The target is the small subunit of bacterial 3-isopropylmalate dehydratase, an enzyme of leucine biosynthesis, and the starting design is an 80-residue minibinder.

Target sequence: MMKGKAHCYPRDHINTDEIIPARYLNMDQERELAAHAMEDIDKTFVKKVNEGDFIVAGEDFGCGSSREHAVWALRGAGIRAVIAGSFARIFYRNCINNGFLAVECPEAVQKVHTGDSLTIDVKSGKILNETKQESYTFTPVPDFALQILESGGLMKTIIQKVKA

Starting design: QLRLRFFVDGPDGDFFATLVEEPSDDPDDIRFTVEFHDADNPDGDPVLSFRVSLAELMRLGEDHGFDLAENLYELAKARQ

Backbone model:
């Protein structure tokens, strides 16, 4: 169960350059990238986001260049998941491999507003909007991805299972 | 035993990878069998298979962690 507040950017085609500007791609630490997450869309984003919060966006989130830096920037800023109408294919795959939740839920995009308190249950495929007392069903994540999501990334999954 | 499936996106195409921990009698030498399957045929025969140690996986991840899956695929190709 993931709990946090929504930060809504209900625009289609938010691309990887907008998520993390190319001028910062020489940075190799998640914390450094996180300081500039969404900078070209909302300069106040990093100041507003708390750990566990969510982005809500339109169609084709993460389009443009394939960059794991975009996932790292969002996760480093404290975002637990992105809820979108749809995702660019490669961005979605980068999310899964990095243990970052990407939720495809067009209904939520239409109904959720910035500041709404959300609870996401990955196993049931449901988003509870605590603020509005509504529930939305989202497209299930692939079963093989659940292990990586629970551990927080491909490398983390390997290390945790070997040490267990 | 670890058994894990994940996405691999690369210049040669899209794959799924399956990583399985091998039995080991040496706790300092943990190894995995990694099989790559064409995304269009994920349940078919692997298109590429190789073995990798935990130490090698950690080095690939330490190399910025910048696409461990693609780096793993490239290493597998280099060892064919």
């Amino acid at each position: 169960m993931m709990k946090g507040k929504a930060h809504c950017y209900p625009r289609d085609h938010i691309n990887t350059d907008e998520i993390i500007p190319a001028r910062y791609l020489n940075m190799d630490q998640e914390r450094e990238l996180a300081a500039h997450a969404m900078e070209d869309i909302d300069k106040t984003f990093v100041k507003k986001v708390n750990e566990g919060d969510f982005i809500v966006a339109g169609e084709d989130f993460g389009c443009g260049s394939s960059r794991e830096h975009a996932v790292w920037a969002l996760r480093g800023a404290g975002i637990r998941a992105v809820i979108a109408g749809s995702f660019a294919r490669i961005f979605y795959r980068n999310c899964i491999n990095n243990g970052f939740l990407a939720v495809e839920c067009p209904e939520a995009v239409q109904k959720v507003h910035t500041g709404d308190s959300l609870t996401i249950d990955v196993k049931s495929g449901k988003i509870l909007n605590e603020t509005k007392q509504e529930s939305y069903t989202f497209t299930p994540v692939p079963d093989f991805a659940l292990q990586i999501l629970e551990s927080g990334g491909l490398m983390k999954t390997i290390i945790q299972k070997v040490k267990a | 035993q670890l058994r894990l499936r994940f996405f691999v996106d690369g210049p040669d195409g899209d794959f799924f990878a399956t990583l399985v921990e091998e039995p080991s009698d040496d706790p300092d030498d943990i190894r995995f069998t990694v099989e790559f399957h064409d995304a269009d045929n994920p349940d078919g025969d692997p298109v590429l298979s190789f073995r990798v140690s935990l130490a090698e996986l950690m080095r690939l991840g330490e190399d910025h962690g910048f696409d461990l899956a693609e780096n793993l695929y490239e290493l597998a190709k280099a060892r064919q």

The binder lays its first strand along the target, making backbone hydrogen bonds from R3 to target Q147 and from F7 to target N97. Binder L2, L4, F6, F32, L57, M58 and L68 cover a largely hydrophobic patch around target L154, M155 and I158. Binder D9 and D14 meet a basic patch formed by target R89 and R93, while the second helix brings binder F66 against target H69 and W72.

All structures and binding changes here are computer predictions, not measurements. Each mutant is made from the best design so far, the incumbent, and compared with it.

## Mutant 1: H64F

Binder H64 sits in a loop and has no steady contact with the target. What does H64F do?

Predicted affinity is much lower, and the model cannot place the mutant with confidence. Since the histidine holds no lasting contact, the interface does not explain the drop.

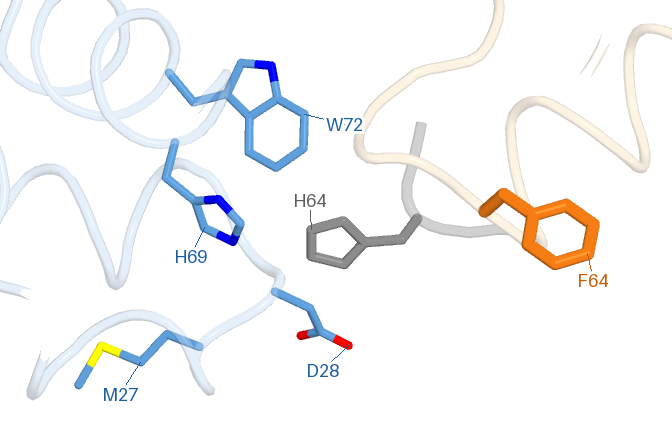
H64F, laid onto the incumbent's pose near target H69 and W72, with the old side chain gray, the new one orange and target residues blue. These views use one predicted model apiece and draw its polar contacts as dashes; a bond that most other predictions lack is treated as absent in the text.

## Mutant 2: L2M

On the first strand, binder L2 rests against target I158 and K161. How does L2M compare?

Predicted affinity is essentially unchanged, so the incumbent stays. Methionine keeps the same partners, and binder F7 picks up target Y92. Either flexible, nonpolar side chain seems to serve here.

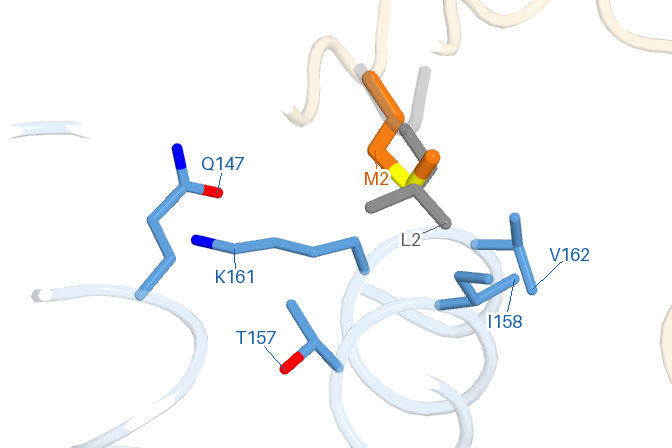
L2M beside target I158 and K161.

## Mutant 3: F32E

Binder F32, on the third strand, lies against target I158 and V162. What follows from F32E?

Predicted affinity falls sharply, and no reliable pose emerges. A carboxylate is probably costly against these nonpolar residues, and losing the ring may also unsettle the binder's fold.

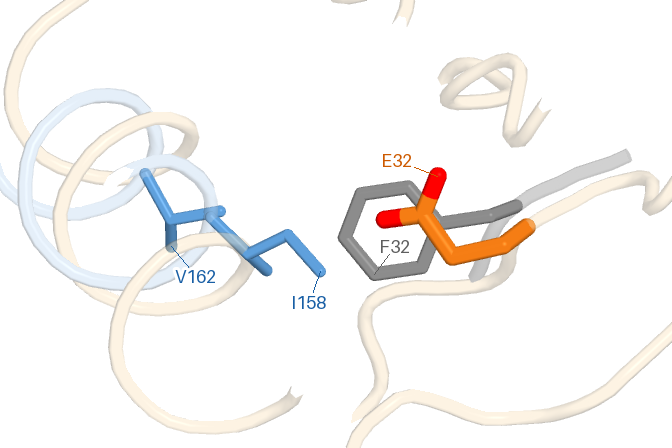
F32E, laid onto the incumbent's pose, with target I158 and V162.

## Mutant 4: F66Y

Binder F66 leans from the second helix onto target H69 and W72. What happens when F66Y adds a hydroxyl?

The mutant has lower predicted affinity. Tyrosine only grazes target E68 and W72. Binder M58 gains target I159, but the backbone hydrogen bonds from binder R3 to target Q147 and binder D67 to target E68 disappear. The hydroxyl may keep the ring from settling where phenylalanine does.

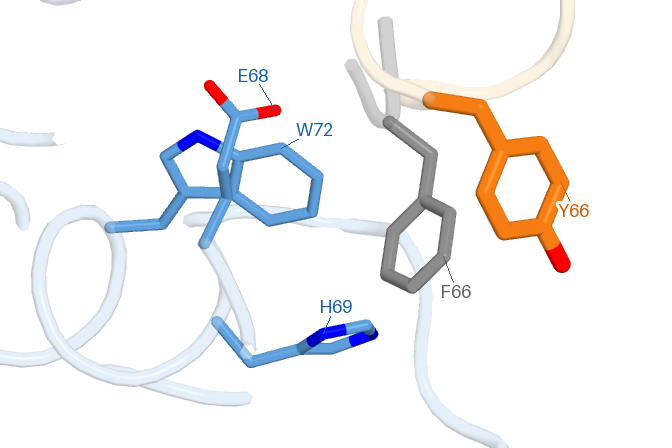
F66Y with target E68, H69 and W72.

## Mutant 5: L4I

Binder L4, on the first strand, nestles among target Q147, I148, L154 and T157. Does the isomer swap L4I matter?

It does: predicted affinity is lower. Isoleucine trades target Q147 for I158, and binder D67 loses its hydrogen bond to target E68. With hydrophobicity so similar, the likely cause is shape, as isoleucine branches closer to the backbone.

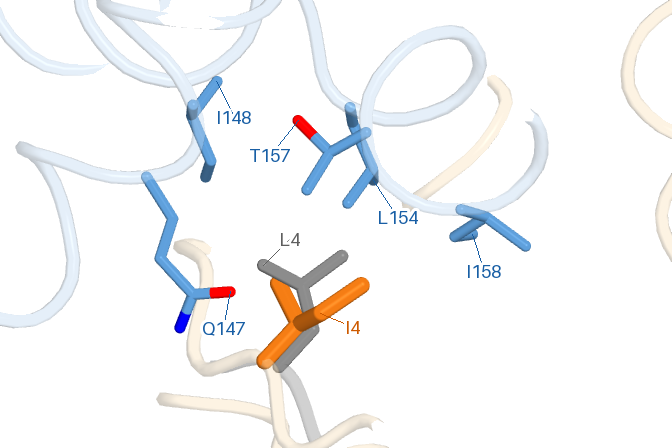
L4I among target Q147, I148, L154, T157 and I158.

## Mutant 6: A69Q

In the second helix, binder A69 just brushes target N97 and L154. How does A69Q fare?

Predicted affinity is far lower, and the docking becomes uncertain. One plausible reading is that alanine occupies a tight space with no room for a longer, polar side chain.

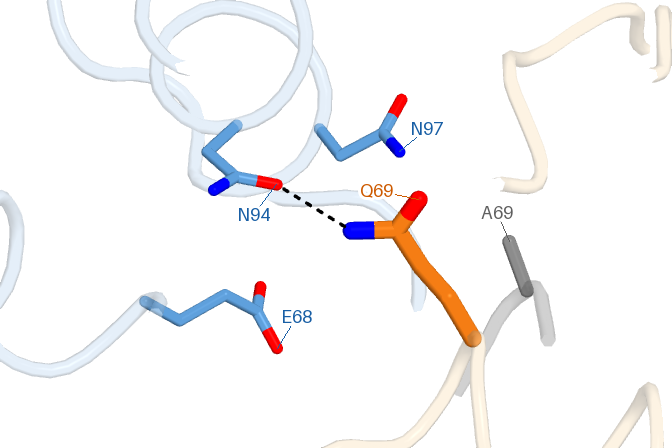
A69Q near target E68, N94 and N97.

## Mutant 7: F66I

Binder F66 still lies on target H69 and W72. What comes of F66I, which is nonpolar but has no ring?

The result is much lower predicted affinity. Isoleucine loses both partners and makes only faint contact with target E68. Together with F66Y, this suggests that the site prefers a flat aromatic ring without a polar tip.

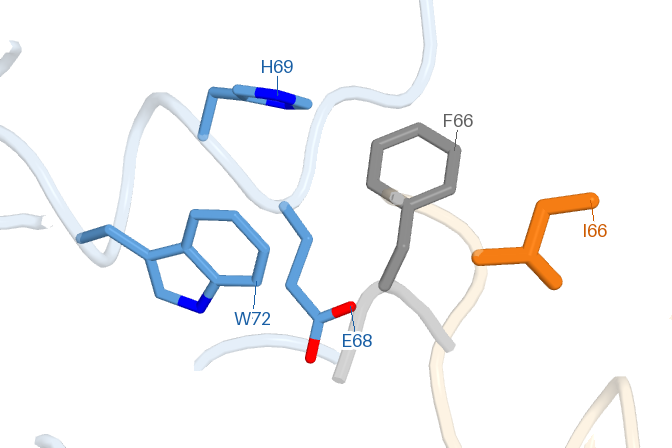
F66I with target E68, H69 and W72.

## Mutant 8: D14N

From the second strand, binder D14 forms salt bridges with target R89 and R93. What is the effect of D14N?

Predicted affinity goes down. Asparagine merely skims target R93, although binder L4 gains target I158. The amide is about the size of the acid it replaces, so the missing negative charge is the probable cause.

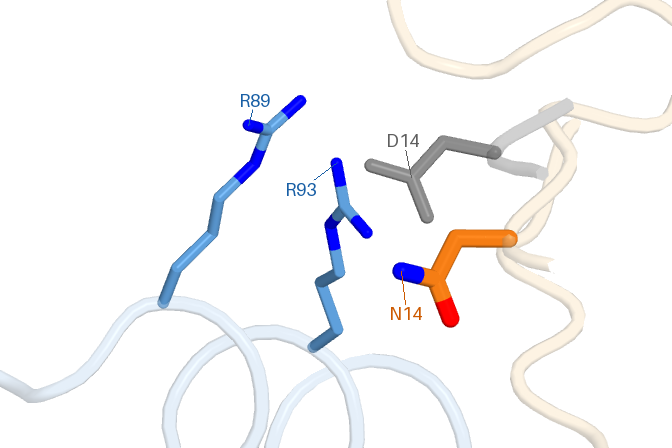
D14N facing target R89 and R93.

## Mutant 9: A39D

Binder A39 lies in a loop, only just in reach of target R93. What does A39D change?

Predicted affinity is higher, and this mutant becomes the incumbent. The aspartate forms salt bridges with target R89 and R93. Binder D14 gives up its bridge to R93 and settles against R89, while binder F15 gains a backbone hydrogen bond to R93. Binder D67 loses its bond to target E68. On balance, the arginines appear to welcome another acid.

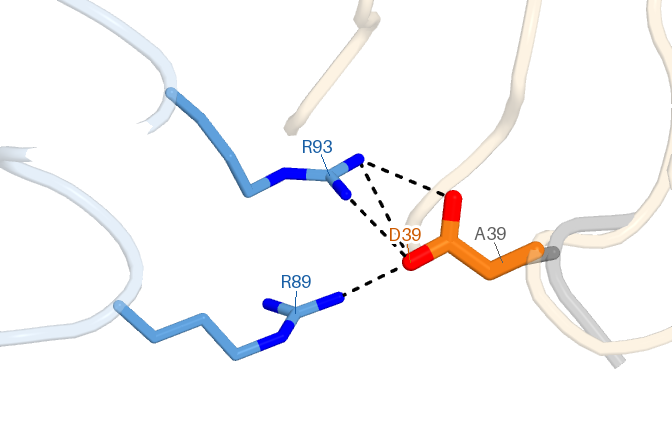
A39D facing target R89 and R93.

## Mutant 10: L57Y

Binder L57, in the first helix, touches target I158. Where does L57Y leave the design?

Its predicted affinity is much lower. Tyrosine reaches target M155 as well as I158, binder M58 also meets M155, and binder D67 regains its hydrogen bond. However, binder L4 leaves target I148 and L154, and binder R3 loses its hydrogen bond to target Q147. The bulky ring probably levers the first strand out of place.

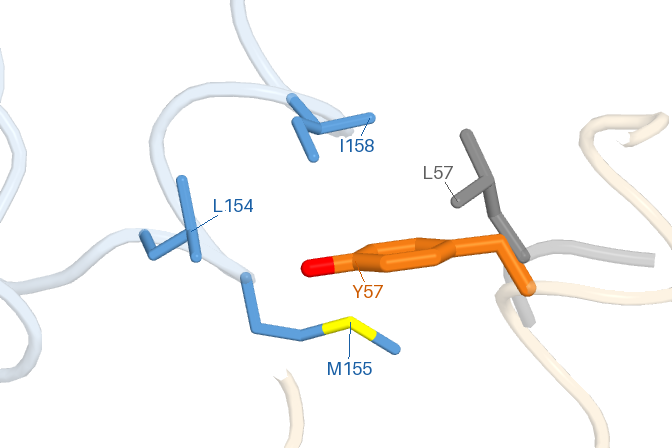
L57Y with target L154, M155 and I158.

## Mutant 11: E21W

On the second strand, binder E21 has only a glancing contact with target V162. What happens with E21W?

The mutant has higher predicted affinity and takes over as incumbent, now carrying both A39D and E21W. Tryptophan lies against target K161 and V162. Its broad ring likely covers the valine and the hydrocarbon part of the lysine, extending the hydrophobic interface.

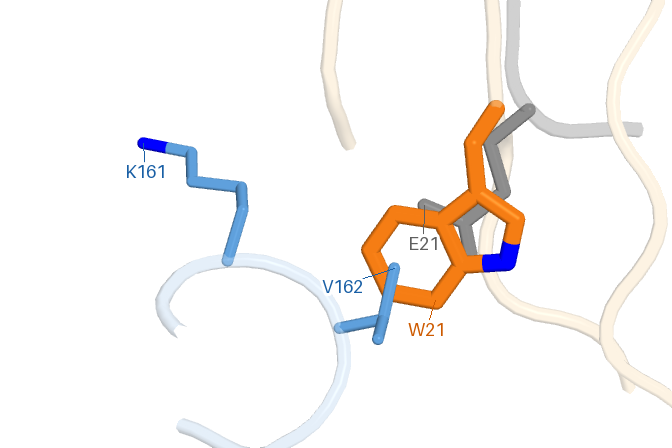
E21W beside target K161 and V162.

## Mutant 12: L57I

Binder L57 remains in contact with target I158. How does L57I compare?

Predicted affinity stays about level, and the mutation is not kept. Isoleucine touches target M155 instead, and binder L4 loses target I158. Set beside L57Y, this suggests that a modest aliphatic size matters more here than exact branching.

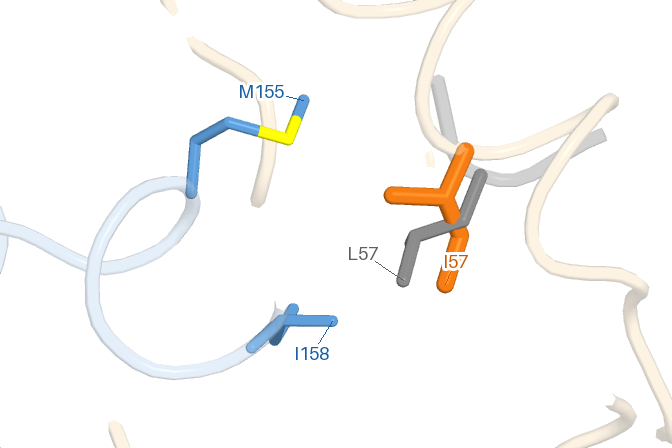
L57I with target M155 and I158.

## Mutant 13: R5P

Binder R5, within the first strand, rests on target F144. What does R5P bring?

It brings lower predicted affinity. Proline still touches F144, and binder D9 gains target I90, but binder R3 loses its backbone hydrogen bond to target Q147. Proline lacks an amide hydrogen and restricts the backbone, so it may distort the strand.

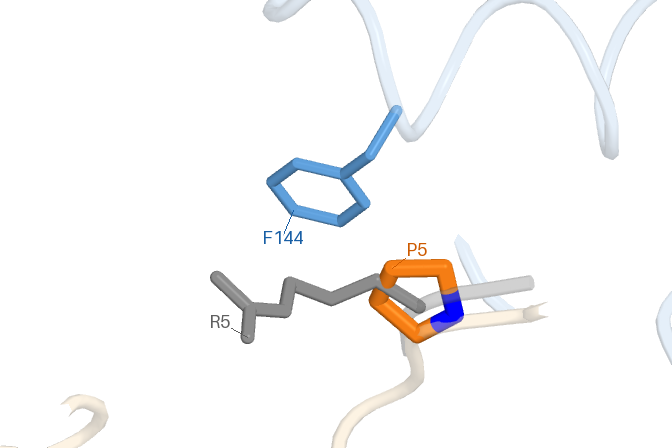
R5P next to target F144.

## Mutant 14: F7W

Binder F7 sits against target R93, I96 and F144, with a backbone hydrogen bond to target N97. What does the larger ring of F7W do?

Predicted affinity drops steeply. Tryptophan keeps those contacts and adds target Y92, but elsewhere binder D9 loses packing against target R93, binder M58 against target I159, and binder L68 against target L154. Accommodating the ring may shift the whole binder.

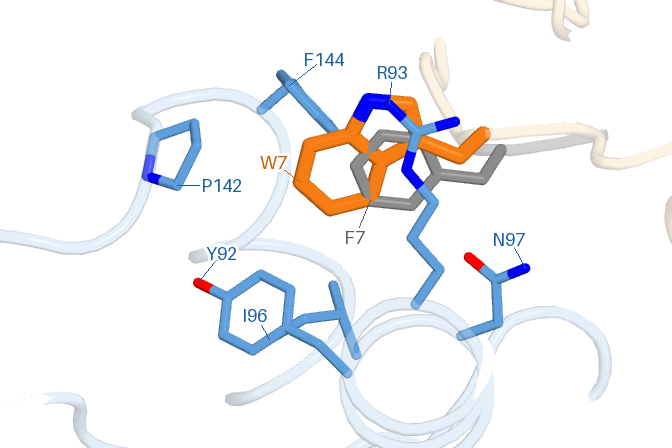
F7W among target Y92, R93, I96, N97 and F144.

## Mutant 15: L19M

In the incumbent, binder L19 on the second strand meets target I158. How does L19M fare?

Predicted affinity is lower. Methionine keeps I158 and binder D9 gains target I90, but binder L2 loses its own contact with I158. Leucine may fit better among the side chains crowded around that residue, though the contacts give only a weak clue.

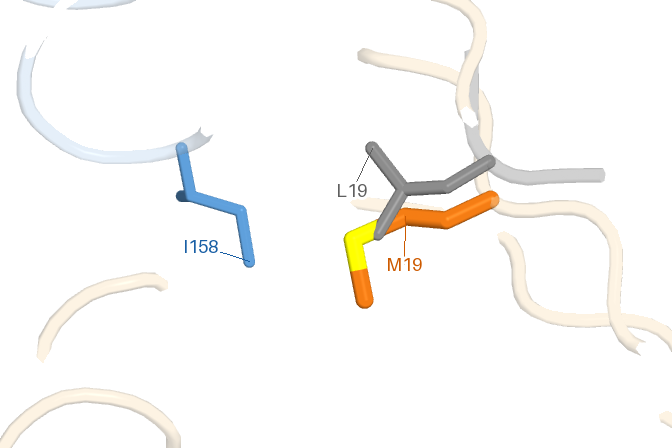
L19M against target I158.

## Mutant 16: D9E

Binder D9, on the first strand, lies against target R93 and forms a salt bridge with it. What happens when D9E lengthens the acid?

The change lowers predicted affinity. Glutamate touches target I90 instead, and the bridge is gone. The charge is the same, so the extra methylene probably carries it out of position.

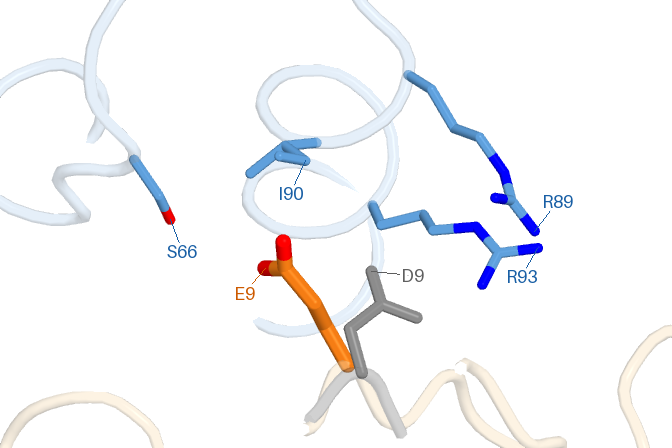
D9E near target R89, I90 and R93.

## Mutant 17: D39Y

The incumbent's loop residue D39 pairs with target R89 and R93. What follows from D39Y?

Predicted affinity comes out lower. Tyrosine lies against R93 but forms no salt bridge. Binder D14 recovers its bridge to R93 and binder F7 gains target Y92, while binder D9 loses packing against R93. As with the original alanine, a neutral residue seems to offer the arginines less than aspartate does.

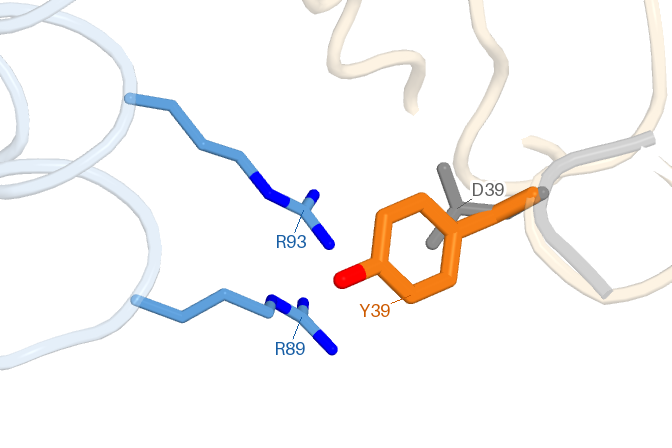
D39Y facing target R89 and R93.

## Mutant 18: W21V

Binder W21 covers target K161 and V162. What is the effect of the smaller, still hydrophobic W21V?

Predicted affinity is far lower, and the model finds no convincing placement. Valine is probably too short to cover the same surface. That is only a partial explanation, since earlier designs dock with a glutamate that hardly touches the target.

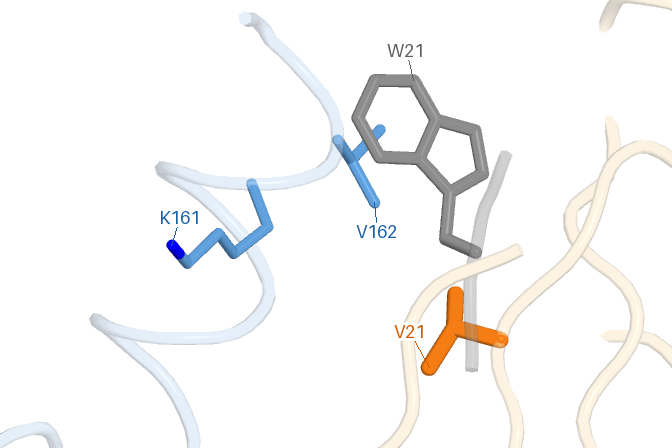
W21V with target K161 and V162.

## What the target asks of a binder

The best design is mutant 11, which carries A39D and E21W. Its predicted affinity is much higher than that of the starting design, and its interface is modelled with confidence.

Final design: QLRLRFFVDGPDGDFFATLVWEPSDDPDDIRFTVEFHDDDNPDGDPVLSFRVSLAELMRLGEDHGFDLAENLYELAKARQ

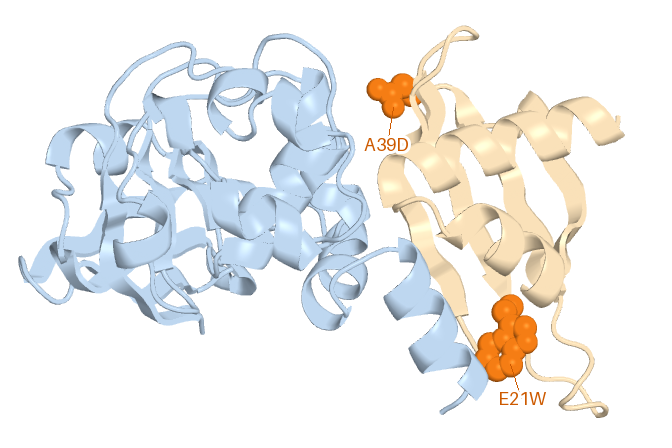
The whole final complex, with the target pale blue, the binder pale orange and the side chains changed from the start shown as orange spheres.

The predictions favor a first strand that keeps its backbone hydrogen bonds to target Q147 and N97, with no proline at binder position 5. Along that strand, they prefer L4 to isoleucine and F7 to tryptophan, while position 2 accepts leucine or methionine.

Around target M155, I158, K161 and V162, they favor well-fitted hydrophobic side chains: leucine at binder position 19, tryptophan at 21, phenylalanine at 32, and leucine or isoleucine at 57. Added bulk is predicted to help at the rim, at 21, and to hurt at 7 and 57. A negative charge at 32 is best avoided.

Facing target R89 and R93, the predictions favor aspartates at binder positions 9, 14 and 39. Neutral replacements at 14 and 39 do worse, as does the longer acid at 9.

In and beside the second helix, they favor keeping binder H64, F66 and A69, although none is a steady contact in the final model. A residue with little visible grip on the target is not necessarily free to change.